# Designing a minibinder for a Frankiaceae metallophosphoesterase

Target, a metallophosphoesterase from Frankiaceae: MRYAVMADLHGKRKALRRVLAAADEVGVDEVVCLGDYLEAKVPMRRHDPGRFWPLDEVVDPDPKLWAELADLRRILGNQEERIRDLLAPEQVPELLAPLLSGVSMTHVDCAVGMHGHQIGWDVDPGSGSFVPRARDVPAVPLVLVGHTHHRAVFEIRWSAEPEPEPEREPESRAESGRAGEPRFPGAGRSGAVRSVPVVSGVPVPVRVAGPDPVTVVVNVGPAIGRPSNWLFFDADRGEVVFEEA

Starting binder: MNLDSFEIVRNDDGDVVAVIRASTTTVVLRMRGDLVVLFIANDDGVEVGTIDADDDEILERIREHVEDFDADGVDEVMDAVEEAVDYYDESR

Structure prediction before any mutation:
Amino acid sequence: MRYAVMADLHGKRKALRRVLAAADEVGVDEVVCLGDYLEAKVPMRRHDPGRFWPLDEVVDPDPKLWAELADLRRILGNQEERIRDLLAPEQVPELLAPLLSGVSMTHVDCAVGMHGHQIGWDVDPGSGSFVPRARDVPAVPLVLVGHTHHRAVFEIRWSAEPEPEPEREPESRAESGRAGEPRFPGAGRSGAVRSVPVVSGVPVPVRVAGPDPVTVVVNVGPAIGRPSNWLFFDADRGEVVFEEA
Amino acid sequence: MNLDSFEIVRNDDGDVVAVIRASTTTVVLRMRGDLVVLFIANDDGVEVGTIDADDDEILERIREHVEDFDADGVDEVMDAVEEAVDYYDESR
């Protein structure tokens, strides 16, 4: 299976159309959007959870965009979650409603797709780049994300699991129901993260199966802006290609 | 002013990036063509917003407002950023 994977459209219909045209020219079997295909107009710092907002203050009306997004496999990003929280259910237009519901994680063939707001990120002060916190990443062969708006490949080499320590036991163990914070396979594990620079059009081998000491995390890059970024994923070949439209 | 740092750098793609640290929070503004992408990063995660900007001046306006604030934390840094953006929009 050959996929076009995008994220972070932020409501830009022209960007969506550029990516779709490019994906059609390459010839893919499915187009998948990893979230933030809409833009909430209310900044998070102004979000009042005790208040619903008027529709036109939350999202720009774009029925053509909404109809086009409905044809794609999609998962929710933080923008969709925010829009959903800001609107009363009866305010939501028919074309918008399916875009605000659904899942926050999917499988793109063997890959785990998630928007990326579910994991923690550290900022490299020398470049302003975001590096995923290994403990929040699923320990699977391949994870596809967006969110931080930067094309990247990260390799996480997992540590051997440490032996249980008696000393961290009852109060930490009594809080092990709270250790349910790791919600993914391998979450809570230690790992070393390495970034790999990426180049448009150059195939990058990725892991699609096998025993786990390494997870590859691919940030597909933002579709918003010029050029619009998207990812070609050939699951049969175990390759990704960073594309621009 | 209680800023830990305010630095302007270039990343590996050549984008101009402002990195602003205040307490446990880092605000990142990335200039990408005519788009400024705003990130607020802390231990709880990363929030992202976008600002349409078509003028190189906006980062210097943000620096001006942020450095002039007697800021204790991220909310005051973000107010300064928002004021700089509003000033930029009004001056066009």

All structures and binding effects here were computed rather than measured, and they may be mistaken.

## The central strands

The first design changed Leu35 to Val and Phe39 to His, which, per the model, probably lowered affinity sharply. In the starting binder, both residues lay on strand 4, with Leu35 against target Ile224 and Phe39 against target Phe130, Thr148 and His149. The variant could not be placed reliably, perhaps because it weakened two hydrophobic contacts at once.

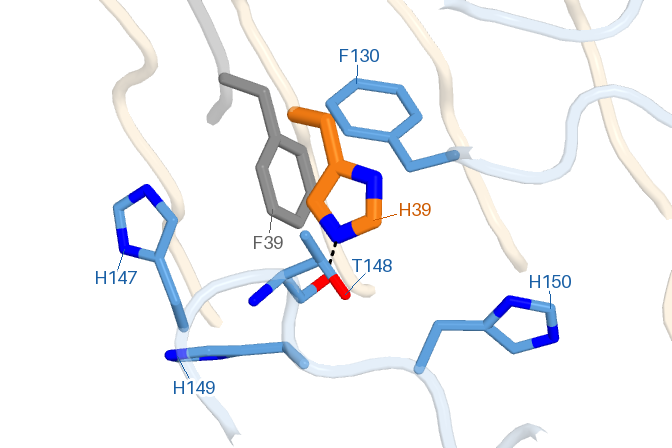
Phe39 to His near target Phe130, Thr148 and His149, with the old side chain gray, the new one orange and target residues blue. Dashes in these pictures mark polar contacts in a single prediction; a bond that most other predictions lack is treated as absent in the text.

Swapped into the parent sequence, Arg21 to Leu and Thr26 to Ser greatly impaired predicted binding. Binder Arg21 had only grazed target Pro125, while Thr26 had rested on target Val123. No dependable complex emerged. Serine lacks threonine's methyl group, but such modest contacts did not explain so large a loss.

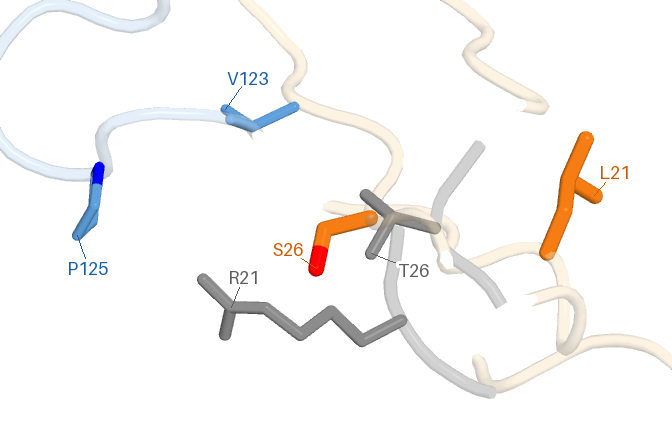
Thr26 to Ser and Arg21 to Leu near target Val123 and Pro125.

A design with Phe39 to Tyr and Glu82 to Ala was predicted to associate far less readily than the parent. It added a hydroxyl to the ring beside target Phe130 and removed the acid that had paired with target Arg45 from binder helix 2. Either mutation could have left the binding mode unresolved, as it was here.

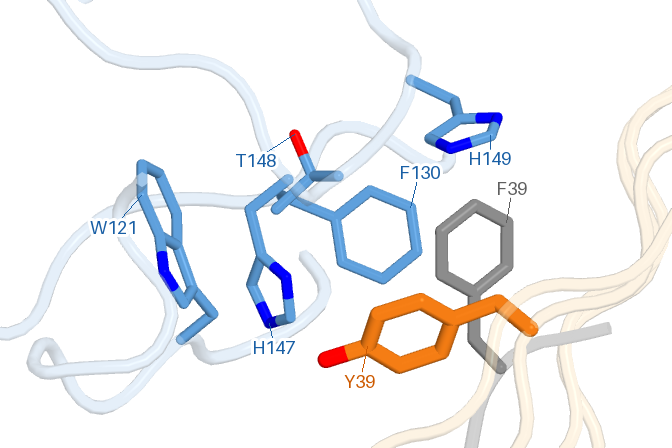
Phe39 to Tyr near target Trp121, Phe130 and His149.

Given Val28 to Leu, Arg30 to Ser and Thr50 to Val, the model expected much diminished binding. Binder Val28 had touched target Val123 and Phe130, Arg30 had hydrogen-bonded to the backbone of target Thr148 and His149, and Thr50 to target Glu39. Serine lacks arginine's reach and valine has no hydroxyl, but with no reliable structure the effects could not be separated. The starting binder remained the parent.

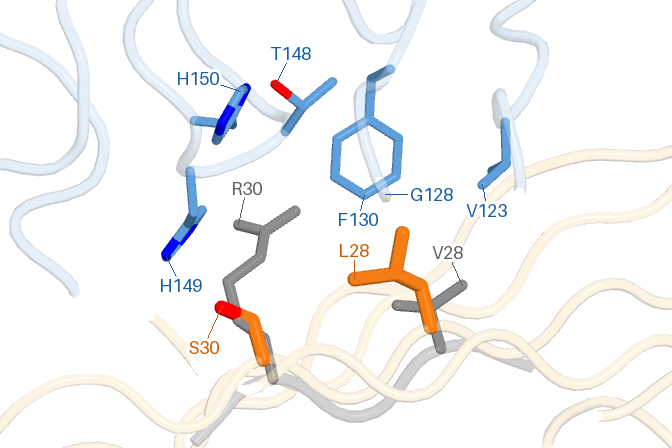
Val28 to Leu and Arg30 to Ser near target Val123, Phe130, Thr148 and His149.

## Strands 4 and 5 and their surroundings

Per the model, Phe39 to Leu with Val46 to Ile probably boosted affinity. Binder Leu39 kept the contacts with target Phe130 and Thr148 but left His149. On strand 5, Ile46 still met target Trp121 and Phe130, and lay against His147 where valine had made a backbone hydrogen bond. Binder Ala41 also reached target Phe130, while Val28 lost target Val123. Shrinking one hydrophobic side chain and enlarging another may have fitted this aromatic patch better. Both mutations were carried forward.

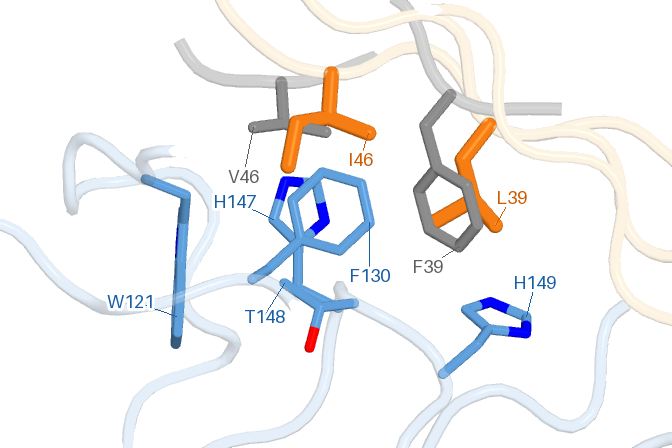
Val46 to Ile and Phe39 to Leu near target Trp121, Phe130, His147 and Thr148.

Introducing Arg21 to Met and Ile46 to Thr severely impaired modelled binding. Binder Met21 brushed target Pro125 just as arginine had, but Thr46 lost isoleucine's hold on target Trp121, Phe130 and His147. The binder shifted, and its Leu39 and Ala41 lost contacts too. The small, polar threonine was the likelier cause, being a poor partner for aromatic rings.

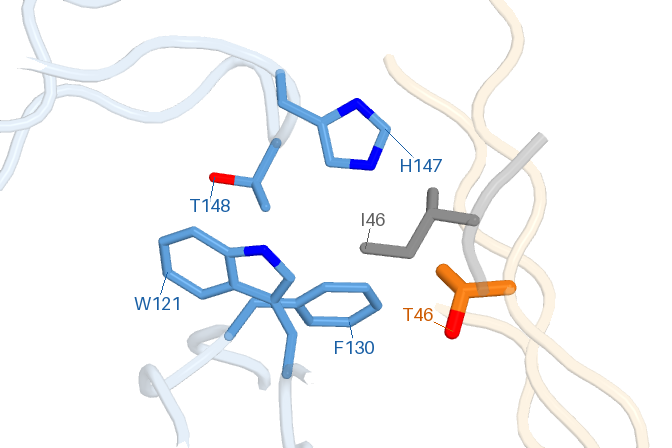
Ile46 to Thr near target Trp121, Phe130 and His147.

The variant carrying Val9 to Phe and Glu47 to Asp was computed to associate less readily than the parent. On strand 1, the larger Phe9 found no partner beyond target Ser127. Binder Glu47 had lain against target Met44 and hydrogen-bonded to its backbone, whereas Asp47 only skimmed target Met44 and Arg82. The binder moved, bringing its Arg32 near target Arg151, a possibly repulsive pairing.

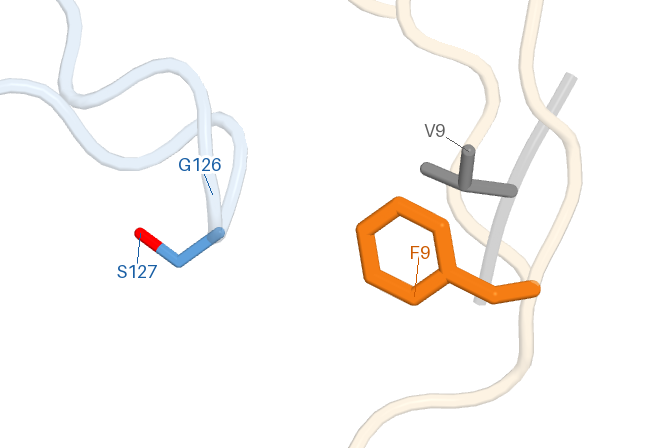
Val9 to Phe near target Gly126 and Ser127.

With Val37 to Ser and Gly49 to Lys, the model expected improved binding. Binder Ser37 stayed against target His149 and added a hydrogen bond to it. Lys49 bonded to the backbone of target Ala40, where glycine had made no lasting contact. Binder Thr50 gained target His10, although Arg30 lost its bond to target Thr148 and Ala41 left target Phe130. The new polar contacts plausibly outweighed these losses, and both mutations joined the parent sequence.

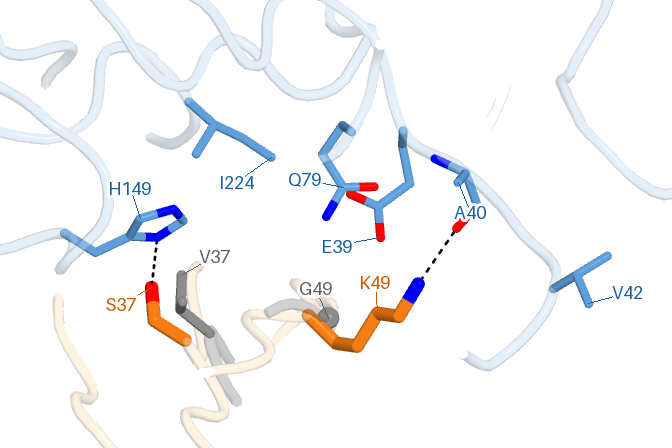
Gly49 to Lys and Val37 to Ser near target Glu39, Ala40 and His149.

According to the model, Thr26 to Ser, Ile46 to Tyr and Phe69 to His together probably lowered affinity greatly. Binder Tyr46 hydrogen-bonded to target Arg133 and the Trp121 backbone, but no longer rested on Phe130. Ser26 lost a faint contact with target Val123, and His69 on helix 1 traded one with target Arg45 for one with Met44. The binder shifted and its Leu39 left target Thr148, suggesting that tyrosine was too bulky here despite its new bonds.

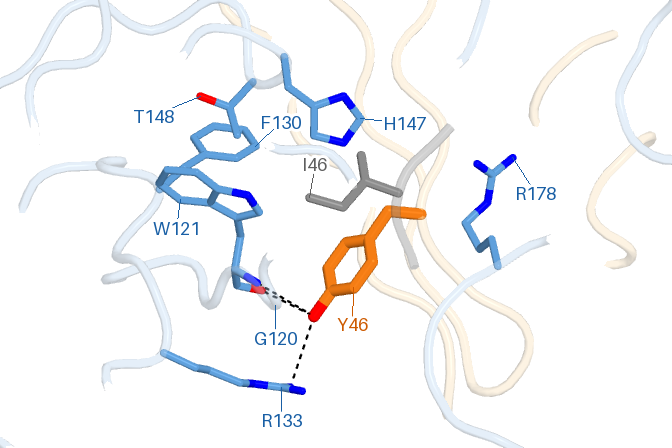
Ile46 to Tyr near target Trp121, Phe130 and Arg133.

## The middle of the sheet and the loops

Placed in the parent sequence, Arg30 to His and Ala71 to Asp strongly impaired predicted binding. On strand 3, His30 still touched target His150 but lacked arginine's hydrogen bonds to the backbone of target Gly128 and His149. Binder Leu35, Ser37 and Leu39 each lost a contact as well. Position 71 had no stable target contact either way, so histidine's shorter reach was the more apparent explanation.

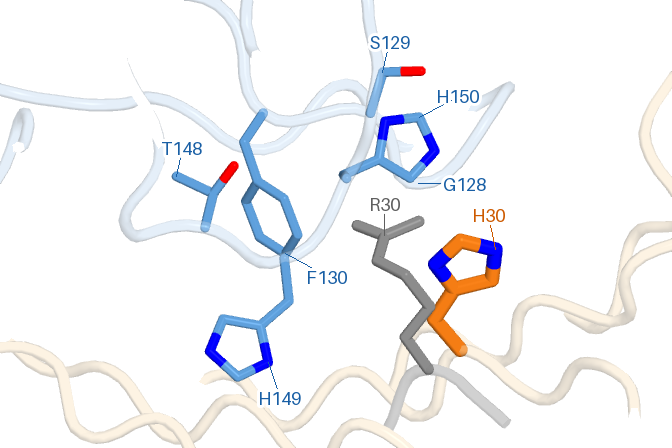
Arg30 to His near target Gly128, His149 and His150.

A design combining Asn11 to Leu, Leu35 to Gln and Phe69 to Gln was predicted to associate much less readily and could not be positioned with confidence. Leucine could not replace the hydrogen bond from binder Asn11 to target His150, and Gln35 put a polar group where leucine had met target Ile224. Binder Phe69 had only brushed target Arg45.

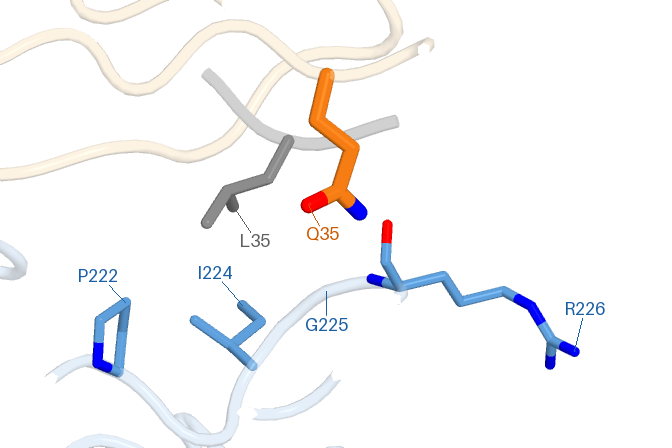
Leu35 to Gln near target Pro222 and Ile224.

Given Asp13 to Asn, Arg30 to His and Asp34 to Glu, the model expected greatly diminished binding. In the binder's loops, neutral Asn13 gave up a salt bridge to target Arg151, and the longer Glu34 lost a hydrogen bond to the backbone of target Arg226. His30 again lacked arginine's backbone bonds. Each mutation removed a polar link, so none could be singled out.

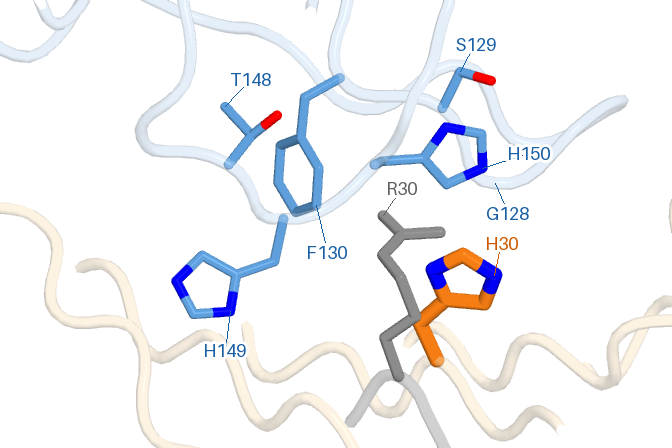
Arg30 to His near target Gly128, Thr148, His149 and His150.

Per the model, Leu35 to Glu with Leu39 to His probably cut affinity steeply. The charged Glu35 came away from target Ile224. Binder His39 stayed on target Phe130 and hydrogen-bonded to the Thr148 backbone, but the binder shifted and lost the salt bridge from its Asp13 to target Arg151. As in earlier designs, polar replacements seemed poor substitutes at these hydrophobic positions.

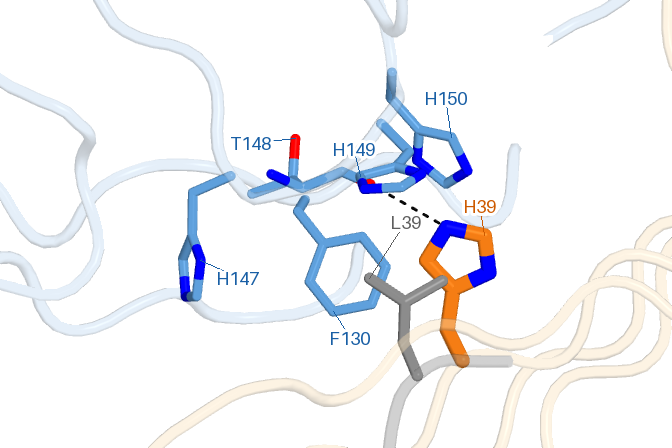
Leu39 to His near target Phe130 and Thr148.

Swapping in Val9 to Ile, Val28 to Ser and Asp68 to Glu greatly impaired computed binding. Binder Ile9 and Ser28 kept their respective partners, target Ser127 and Phe130, while Glu68 kept target Pro43 but lost Arg45. Binder Ile46 left target Phe130, and Leu39 left target Thr148. The smaller, polar Ser28 may have loosened this cluster, although its effect was not isolated.

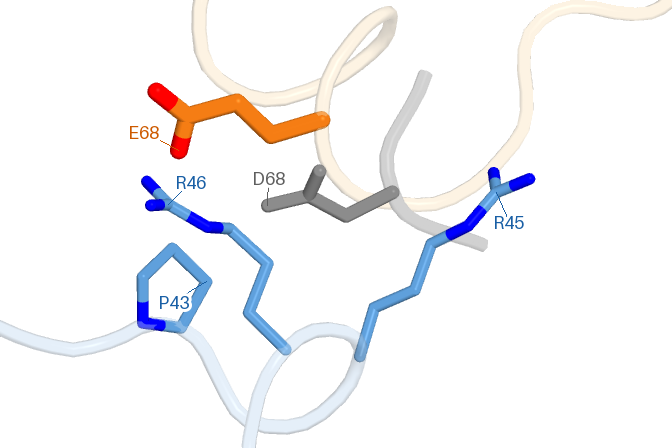
Asp68 to Glu near target Pro43, Arg45 and Arg46.

The variant with Val17 to Ala and Asp34 to Gln was predicted to associate far less readily. Binder position 17 touched the target only lightly before and after. Gln34 lost aspartate's bond to the backbone of target Arg226, and binder Val9, Arg30 and Val48 lost contacts elsewhere. Together with the glutamate result, this suggested that the loop needed aspartate's short side chain. The parent sequence stayed unchanged.

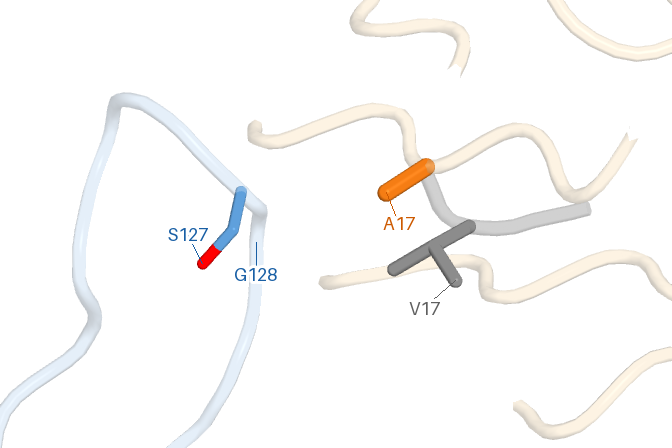
Val17 to Ala near target Ser127 and Gly128.

## Strand 5 and helix 1

With Glu47 to Asp, Thr50 to Pro and Phe69 to Tyr, the model expected improved binding. Binder Asp47 kept target Met44 and formed a salt bridge with target Arg82. Pro50 added target Glu39 to threonine's contacts with His10 and Ile224, and Tyr69 settled against target Met44 and Arg45, where phenylalanine had only grazed Arg45. Binder Val48 lost its backbone bond to target Gln79. Asp47 had also appeared in a design predicted to be weaker, so its value may have depended on context. All three mutations were kept.

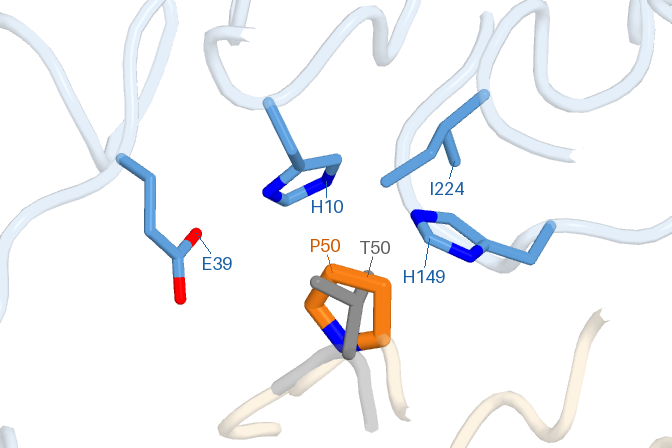
Thr50 to Pro near target His10, Glu39 and Ile224.

## What the target asks of a binder

That design was the best overall, with a confidently modelled interface and much stronger predicted binding than the start. It carried Ser37, Leu39, Ile46, Asp47, Lys49, Pro50 and Tyr69.

Its sequence: MNLDSFEIVRNDDGDVVAVIRASTTTVVLRMRGDLVSLLIANDDGIDVKPIDADDDEILERIREHVEDYDADGVDEVMDAVEEAVDYYDESR

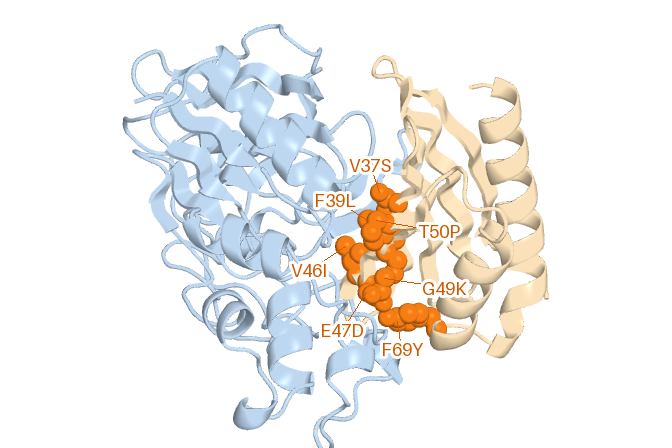
The whole final complex, with the target pale blue, the binder pale orange and side chains that differ from the start as orange spheres.

The predictions favored medium-sized hydrophobic side chains on the binder's sheet: Val28, Leu39 and Ile46 around target Phe130 and its neighbors, and Leu35 against target Pro222 and Ile224. Among polar residues, they favored Arg30 reaching the target's backbone, the short Asp34 beside target Arg226, and Ser37 bonding to target His149. Binder Asp13, Asp47 and Lys49 complemented the charges of target Arg151, Arg82 and Glu39, respectively. Binder Pro50 covered target His10 and Ile224, while Asp68 and Tyr69 lay against target Arg45.

The predictions disfavored polar replacements at binder positions 28, 35, 39 and 46, tyrosine at 39 or 46, and even leucine at 28 or valine at 35. They also disfavored shortening Arg30 or lengthening Asp34. Because every design combined mutations, these preferences are inferences, best supported where several replacements pointed the same way.